Student: The target is a DUF4276 family protein from Myxococcota, or possibly one domain of it: MRLLVFCEADADFRTVSALVDRVLQEEGPVWVRDLMPSHPESIRAWVGDGQGRSFFDLHNIAAYRRYLPNVRFMPGHFDGKPGAAGAQMARNAFTIARAVARDEEKKRDPPAGVAAVFVVWDMDDQGEGRRHGLAQARDEASRWARFRIVLGCPDAAREAWVLAGFEAETDEERARLDEVRRELGFCPCQEAHRLRAKEEHVARSPKLVVRRLTGDDFEREARCSTDAPLARLRGRGVGSGLHAFLQEVKERVVPLWGGSPSRT

The starting binder is a nanobody: EVQLVESGGGLVQPGGSLTLSCAASGSIFNIHMMAWYRQAPGKKRELVAGILRDGQTFYADSVKGRFTISRDNAKNSVYLQMNSLRAEDTAVYYCAVFVYRGNVIEHWGQGTLVTVSS

Folding the sequences together gives this model.
């Protein structure tokens, strides 16, 4: 199955792809669960952007202009209501995804086309408005999209999803976690949605907290998504949008691999 | 409509060999994978072996080195060569074919019994 994701950076792609694989491996059909540990590439493949990325860059839509030149863009308000802030970016992403899906269909390699499109976009300080705009754009696209559309709304940022999976493994990590807890007045792993500072040097910076807890170790950070129990991620992830994202994957994407005998 | 017919099951002594065959009929298009599963009494159905569209094969650890999966594209058939059979291999063996049609569709045979007993 070919999948396509729009996100902000490579770190977002790695988090999203790890979480999708976790849901497929643990909550997919039996035959998918049998293959995911050893042959994930036989189950899903991420469509590259043709510029060396395994994802489409939300911050550089202009790089994908080749998919837009023959589209009649009718200027229009996506809404007249609160929530429009993210709708136009999402509509552009879905238009690009439509053109990419047509190109994938021409390749005649089964499975043809694009089965699902992900838009994962940090909420920052625009959470409810951006979330509503993304949902509005998905609803509009449902009239013509042949792919499933999945929305991820990290609140305030992707790092909140990482922290939901953090558990201290060493005395050093426990000490760092205790120090961060004292500075914040709350547990950053249980209430990561409260980390809303944009400046990386302040105590409530989600990026700073991740670096402090993981020792700025990329592989240690990655294990928060690849290794943490899904139940922990769901339980801690309610305020950060991680729970909702994992439910979106389970409900919209997993069914693409069909039923198994265990469904009866 | 795809129909799967397994054959080659039966009674065999420990250390013996059997070859299972599965013939697929009907409109088969865009095969992703053909596989053998088994289910022993009181246990969950488990993957035994699979062969992907590109010919890559994989096996459960319990059968590695003893079982060989192969396919005949001209006949739309998949085979399981079972060597060095053990009592714990006793099960109903199911053929499965996984076909892409927008999403993956599973086709299952009715199963063939393999009994390994003295």
């Amino acid at each position: 199955m070919r999948l396509l994701v729009f996100c902000e950076a490579d770190a977002d792609f790695r988090t999203v792809s790890a979480l999708v694989d976790r849901v497929l491996q643990e909550e997919g059909p039996v035959w998918v669960r049998d293959l995911m540990p050893s042959h994930p590439e036989s189950i899903r493949a991420w469509v590259g952007d043709g510029q060396g990325r395994s994802f489409f860059d939300l911050h550089n839509i202009a790089a994908y202009r080749r998919y837009l030149p023959n589209v009649r863009f009718m200027p229009g308000h996506f809404d007249g209501k609160p929530g429009a802030a993210g709708a136009q970016m999402a509509r552009n992403a879905f238009t690009i995804a439509r053109a990419v899906a047509r190109d994938e269909e021409k390749k005649r390699d089964p499975p043809a086309g694009v089965a699902a499109v992900f838009v994962v976009w940090d909420m920052d300080d625009q959470g409810e408005g951006r979330r509503h705009g993304l949902a509005q754009a998905r609803d509009e696209a449902s009239r013509w999209a042949r792919f499933r559309i999945v929305l991820g709304c990290p609140d305030a940022a992707r790092e909140a999803w990482v922290l939901a999976g953090f558990e201290a493994e060493t005395d050093e990590e426990r000490a760092r976690l205790d120090e961060v807890r004292r500075e914040l007045g709350f547990c950053p792993c249980q209430e990561a949605h409260r980390l809303r500072a944009k400046e990386e040097h302040v105590a409530r910076s989600p990026k700073l907290v991740v670096r402090r807890l993981t020792g700025d170790d990329f592989e240690r950070e990655a294990r928060c998504s690849t290794d943490a129990p899904l139940a922990r991620l769901r339980g801690r992830g309610v305020g950060s949008g991680l729970h909702a994202f994992l439910q979106e994957v389970k409900e919209r994407v997993v069914p693409l691999w069909g039923g198994s005998p265990s469904r009866t | 409509e795809v129909q799967l017919v397994e054959s080659g099951g039966g009674l065999v002594q420990p250390g013996g060999s059997l070859t299972l065959s599965c013939a697929a009929s009907g409109s088969i298009f865009n095969i992703h994978m053909m596989a053998w599963y088994r289910q022993a009494p009181g246990k969950k159905r488990e993957l035994v072996a699979g062969i992907l569209r590109d010919g890559q094969t994989f096996y459960a650890d319990s059968v590695k080195g003893r079982f060989t999966i192969s396919r005949d594209n001209a006949k739309n058939s998949v085979y399981l060569q079972m060597n060095s059979l053990r009592a714990e291999d006793t099960a109903v063996y199911y053929c499965a074919v996984f076909v892409y049609r927008g999403n993956v569709i599973e086709h299952w045979g009715q199963g063939t019994l393999v009994t390994v007993s003295s």

Where does it sit?

Tutor: On a largely hydrophobic surface that includes the target's helical Trp31, Leu35, Ser42, Ile43, Leu256 and Trp257, strand residue Met1, and loop residues His39, Pro110 and Pro111. Numbering is sequential along each chain, not an antibody scheme. All structures and binding outcomes here are computed predictions, not measurements.

Student: What happens with histidine 32 to phenylalanine in the binder's CDR1 and asparagine 103 to valine in CDR3?

Tutor: His32 lies against target Trp31 and hydrogen-bonds to the Ser42 backbone, while Asn103 touches target Leu256. Predicted affinity rises, and this variant becomes the current lead. Phe32 keeps the Trp31 contact without the hydrogen bond, and Val103 stays on Leu256. Nonpolar side chains probably suit these greasy partners, though neither mutation is isolated.

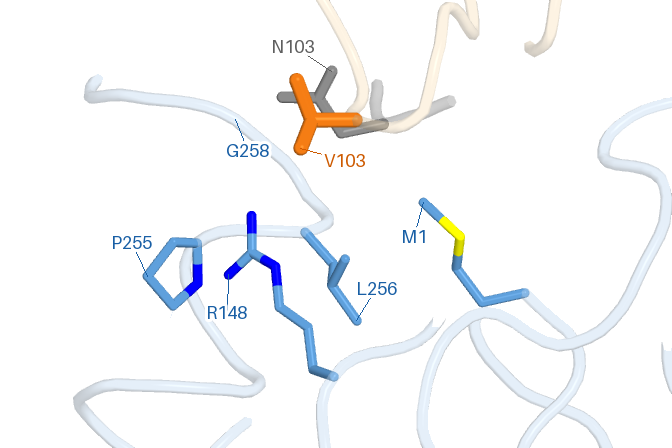
Asparagine 103 to valine near target Pro255 and Leu256, with the old side chain gray, the new one orange and target residues blue. In every panel, a dashed line is a polar contact in that particular model; a bond that most other predictions lack is treated as absent in the text.

Student: And phenylalanine 32 to tryptophan with arginine 53 to aspartate?

Tutor: Phe32 rests on target Trp31, and CDR2's Arg53 on target Pro110. Predicted affinity falls sharply, and no reliable pose emerges. Tryptophan may be too bulky, or aspartate may be repelled by target Asp109.

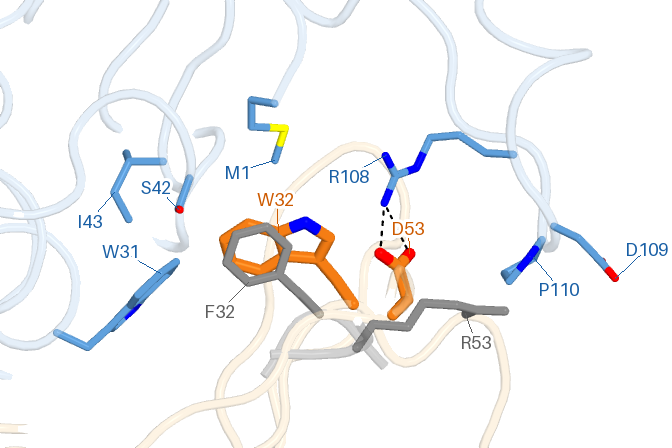
Phenylalanine 32 to tryptophan and arginine 53 to aspartate, with target Trp31, Asp109 and Pro110.

Student: What about glycine 102 to valine and valine 103 to tryptophan?

Tutor: Gly102 grazes target Leu256, and Val103 sits against it. There is a large fall in predicted affinity. The binder cannot be placed with confidence; perhaps the larger side chains crowd Leu256, or CDR3 needs glycine's flexibility.

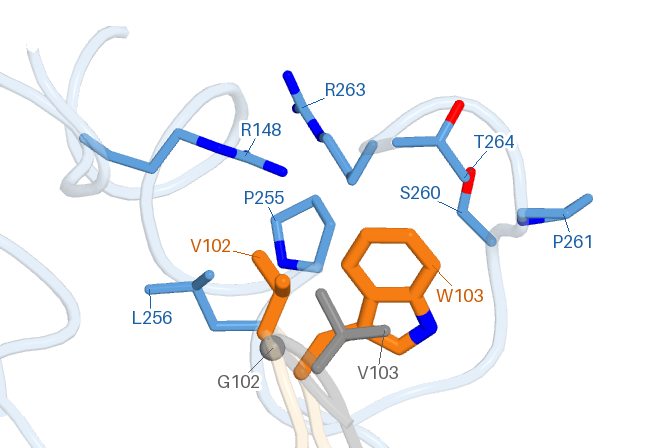
Glycine 102 to valine and valine 103 to tryptophan, with target Pro255 and Leu256.

Student: How about phenylalanine 32 to leucine, glutamine 56 to leucine and phenylalanine 58 to valine?

Tutor: Phe32 meets target Trp31. In CDR2, Gln56 brushes target His39 and Ser42, and Phe58 covers Leu35 and His39. Predicted affinity holds about level, so the current lead stays. Leu32 touches target Pro111 instead, Leu56 rests on His39, and Val58 keeps its predecessor's partners. Aliphatic side chains seem adequate in this combination.

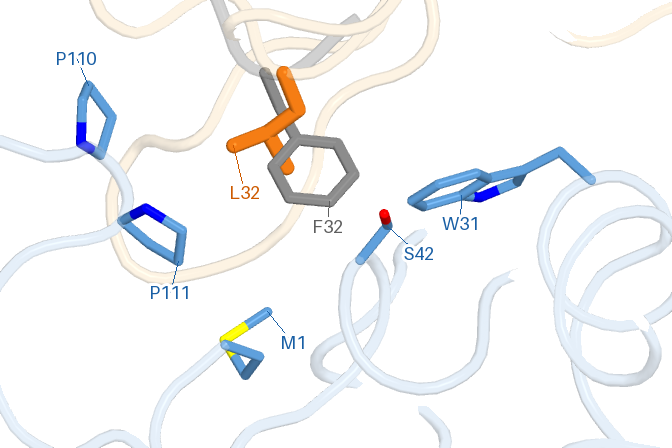
Phenylalanine 32 to leucine, with target Trp31 and Pro111.

Student: And phenylalanine 58 to leucine, phenylalanine 98 to methionine and tyrosine 100 to leucine?

Tutor: Phe58 contacts target Leu35 and His39; in CDR3, Phe98 contacts target Trp31, and Tyr100 spans Met1 and Pro111. Predicted affinity is essentially unchanged, and the variant is not kept. Leu58 and Met98 preserve those contacts, while Leu100 only skims Met1. Staying hydrophobic may be what makes the set tolerable.

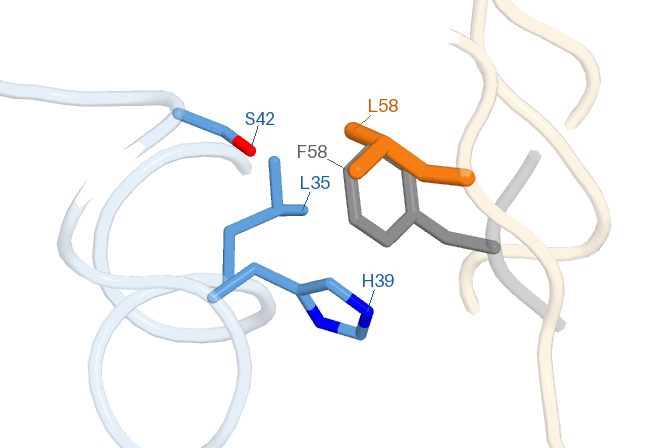
Phenylalanine 58 to leucine, with target Leu35 and His39.

Student: What comes of phenylalanine 32 to isoleucine and tyrosine 100 to threonine?

Tutor: Phe32 leans on target Trp31, and Tyr100 on Met1 and Pro111. Predicted affinity falls steeply, leaving no trustworthy pose. These smaller, beta-branched side chains may fill the space of the rings poorly.

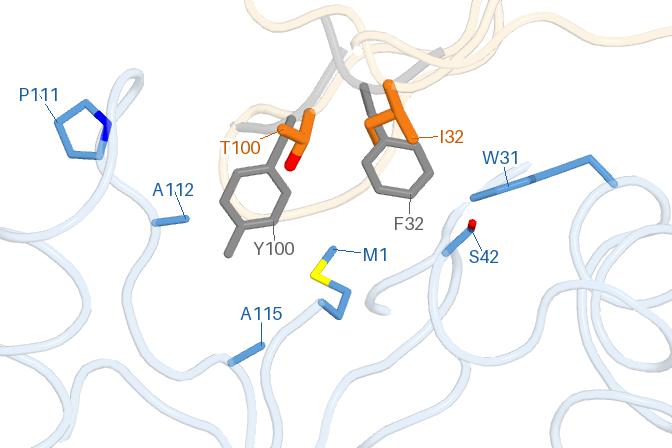
Phenylalanine 32 to isoleucine and tyrosine 100 to threonine, with target Met1, Trp31 and Pro111.

Student: What about phenylalanine 58 to asparagine, tyrosine 100 to methionine and valine 103 to phenylalanine?

Tutor: Their target partners are Leu35 and His39 for Phe58, Met1 and Pro111 for Tyr100, and Leu256 for Val103. The fall in predicted affinity is large, and the placement is uncertain. Polar asparagine may suit Leu35 badly, or a ring at 103 may be too big.

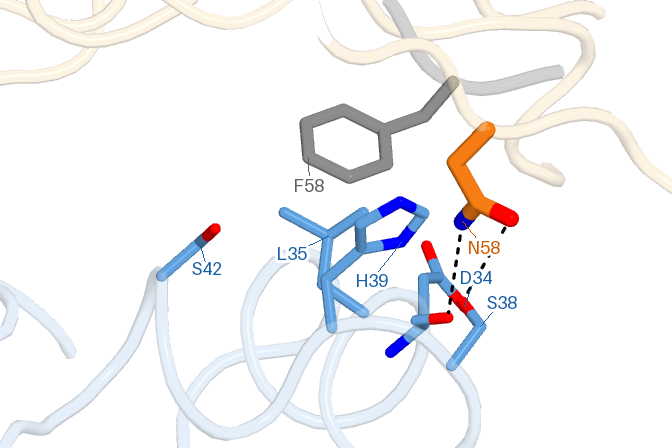
Phenylalanine 58 to asparagine, with target Leu35 and His39.

Student: And phenylalanine 32 to arginine with tyrosine 100 to phenylalanine?

Tutor: Again Phe32 starts on target Trp31, and Tyr100 on Met1 and Pro111. Predicted affinity falls far, with no dependable pose. Position 100 loses only a hydroxyl, so I suspect the charge introduced into a hydrophobic patch, though the effects cannot be separated.

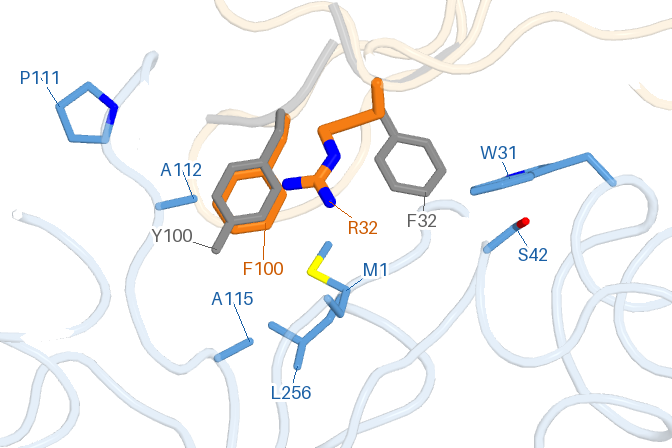
Phenylalanine 32 to arginine and tyrosine 100 to phenylalanine, with target Met1, Trp31 and Pro111.

Student: How do phenylalanine 29 to arginine, arginine 53 to glycine and glutamine 56 to arginine fare?

Tutor: Phe29, in CDR1, has no lasting target contact, Arg53 lies on target Pro110, and Gln56 grazes His39 and Ser42. Predicted affinity rises, making this the current lead. Neither Arg29 nor Gly53 holds a steady contact, and Arg56 just reaches target Glu41, but Phe32 gains target Met1 and Ile43. Removing bulk at 53 may let Phe32 settle deeper, and Arg56 may complement Glu41's negative charge.

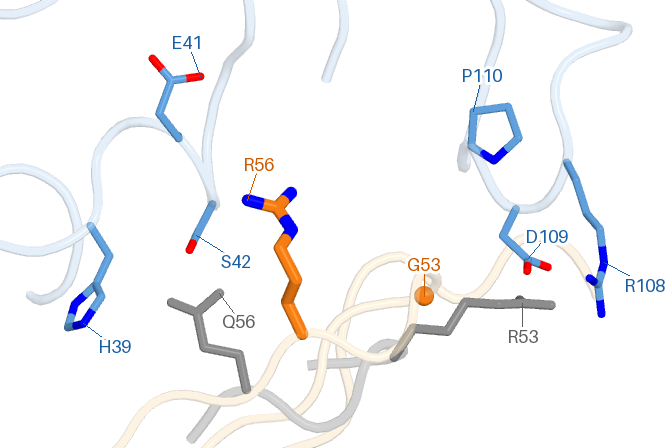
Arginine 53 to glycine and glutamine 56 to arginine, with target His39, Glu41 and Pro110.

Student: What about asparagine 30 to glycine with phenylalanine 58 to leucine?

Tutor: Asn30 lightly touches target Pro111, and Phe58 covers Leu35 and His39. With a rise in predicted affinity, this variant takes over as the current lead. Gly30 has no stable contact and Leu58 keeps the same partners, so the contacts do not explain the gain.

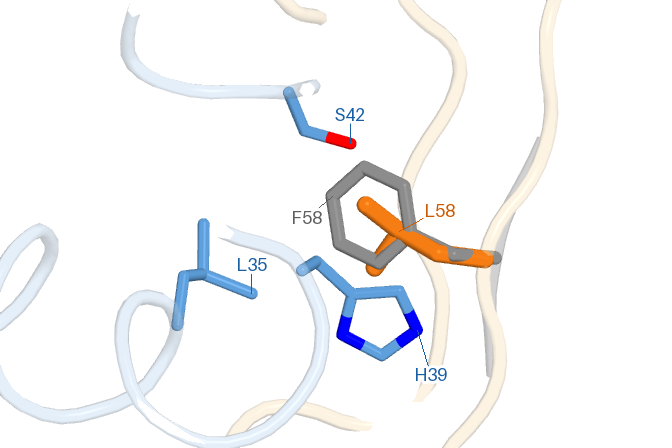
Phenylalanine 58 to leucine, with target Leu35, His39 and Ser42.

Student: And phenylalanine 32 to valine with glycine 53 to tyrosine?

Tutor: Phe32 now nestles among target Met1, Trp31, Ile43 and Pro111, while Gly53 skims Pro110. Predicted affinity falls heavily. Val32 merely brushes Pro111. Tyr53 lies against target Asp109 and Pro110, and Arg56 forms a salt bridge with target Glu41, but these apparently cannot replace Phe32's hydrophobic packing.

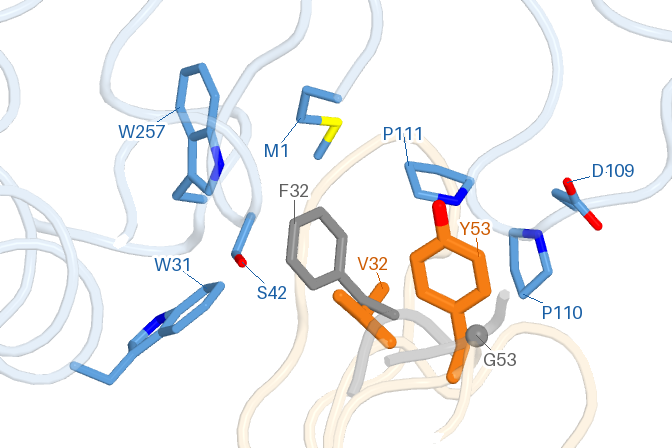
Phenylalanine 32 to valine and glycine 53 to tyrosine, with target Trp31, Asp109, Pro110 and Pro111.

Student: What follows from arginine 56 to threonine, tyrosine 100 to arginine and glutamate 106 to aspartate?

Tutor: Arg56 grazes target Glu41 and Ser42, and Tyr100 spans Met1 and Pro111. CDR3's Glu106 both rests against and hydrogen-bonds to target Trp31. Predicted affinity falls sharply, and the pose is unresolved. Shorter aspartate may miss that bond, and arginine may suit Tyr100's nonpolar partners poorly.

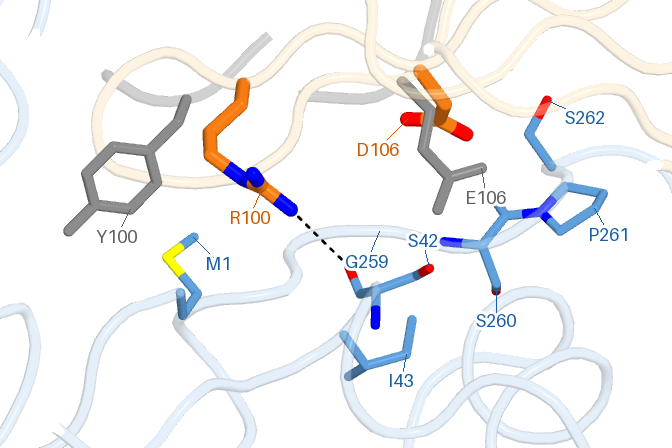
Tyrosine 100 to arginine and glutamate 106 to aspartate, with target Met1, Ser42 and Ile43.

Student: How about phenylalanine 32 to isoleucine, aspartate 54 to phenylalanine and tyrosine 100 to leucine?

Tutor: Phe32 touches target Met1, Trp31, Ile43 and Pro111, Tyr100 shares Met1 and Pro111, and CDR2's Asp54 skims target Asp109. A large fall in predicted affinity follows, and the binder shifts. Ile32 retains only Trp31, Leu100 scarcely reaches Met1, and Phe54 rests on Asp109. Lost central packing probably outweighs that added contact.

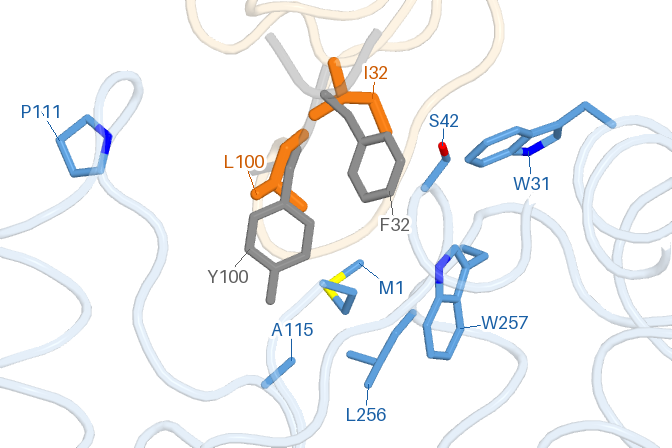
Phenylalanine 32 to isoleucine and tyrosine 100 to leucine, with target Met1, Trp31 and Pro111.

Student: And phenylalanine 32 to isoleucine with valine 103 to tyrosine?

Tutor: Phe32 occupies that same hydrophobic cluster, and Val103 sits on target Leu256. Predicted affinity falls steeply. In an altered pose, Tyr103 still meets Leu256, but Ile32 keeps only target Trp31, binder Met33 loses Trp31, and Tyr100 loses target Pro111. A new salt bridge from Arg29 to target Asp109 seems unable to offset the loosened center.

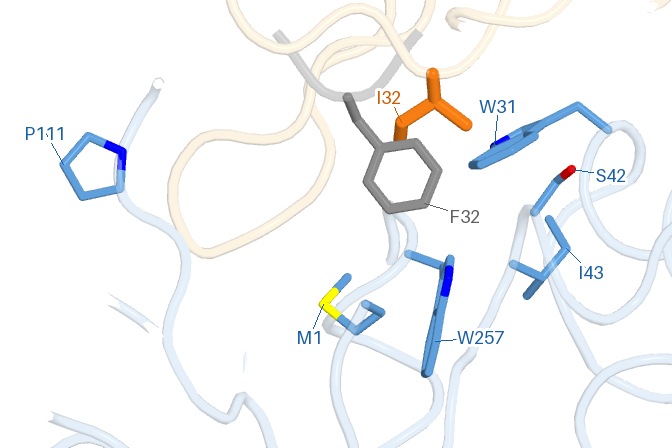
Phenylalanine 32 to isoleucine, with target Met1, Trp31, Ile43 and Pro111.

Student: What about isoleucine 31 to valine and glycine 53 to methionine?

Tutor: Both original binder residues just brush target Pro110. Predicted affinity falls a long way. Neither replacement makes a steady contact, the binder moves, and Phe32 loses target Met1, Ile43 and Pro111. This fits the idea that bulk at 53 hinders Phe32's seating, although Val31 may contribute.

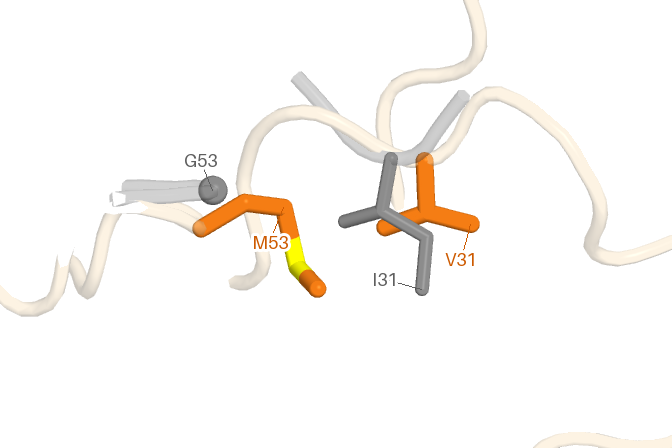
Isoleucine 31 to valine and glycine 53 to methionine, with the old binder laid onto the new pose.

Student: And phenylalanine 98 to isoleucine with glutamate 106 to isoleucine?

Tutor: Both original residues press against target Trp31, and Glu106 hydrogen-bonds to it. Predicted affinity falls greatly, with no credible pose. Isoleucine's side chain cannot make that bond and may fit the indole ring poorly.

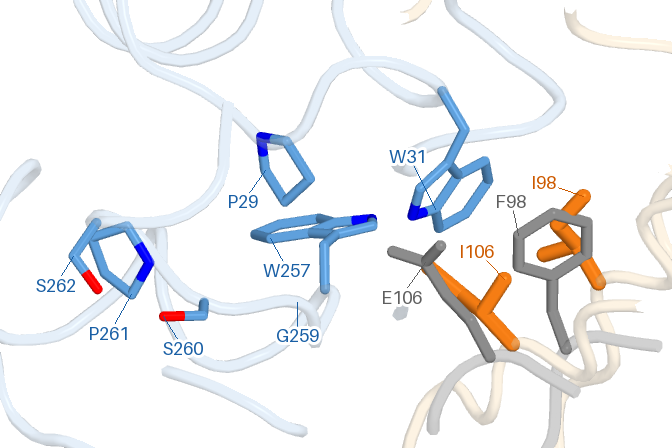
Phenylalanine 98 to isoleucine and glutamate 106 to isoleucine, with target Pro29, Trp31 and Trp257.

Student: Which design comes out best overall?

Tutor: The current lead, carrying Arg29, Gly30, Phe32, Gly53, Arg56, Leu58 and Val103. Its predicted affinity is far above the start's, and its interface is modelled confidently. Its sequence is: EVQLVESGGGLVQPGGSLTLSCAASGSIRGIFMMAWYRQAPGKKRELVAGILGDGRTLYADSVKGRFTISRDNAKNSVYLQMNSLRAEDTAVYYCAVFVYRGVVIEHWGQGTLVTVSS

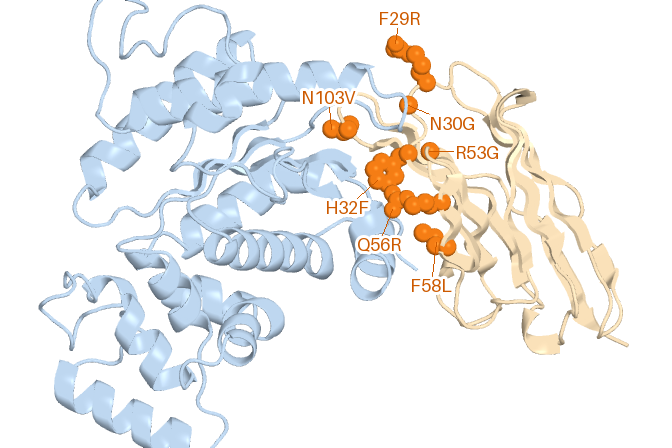
The final complex, with the target pale blue, the binder pale orange and side chains that differ from the start as orange spheres.

Student: So what does this target want from a binder?

Tutor: The predictions favor well-fitted hydrophobic packing around target Trp31, supplied by binder Phe32, Met33 and Phe98, with a hydrogen bond from Glu106. Phe32 also reaches target Met1, Ile43 and Pro111, apparently helped by glycine at 53, and Tyr100 adds cover over Met1 and Pro111.

Around that center, they favor modest aliphatic side chains: framework Leu47 on target Leu35, Leu52 on target Ser42, Leu58 on target Leu35 and His39, and Val103 on target Leu256. Binder Val104 touches target Trp31 and Trp257 and makes a backbone-to-backbone hydrogen bond with Leu256.

Leucine at 32 or 100 and methionine at 98 are tolerated in some combinations. The predictions disfavor variants with beta-branched, charged or oversized residues at 32, aromatics at 103, bulk restored at 53, or Glu106 replaced, though each comes with other mutations. They favor preserving the hydrophobic center over gaining salt bridges at its edge.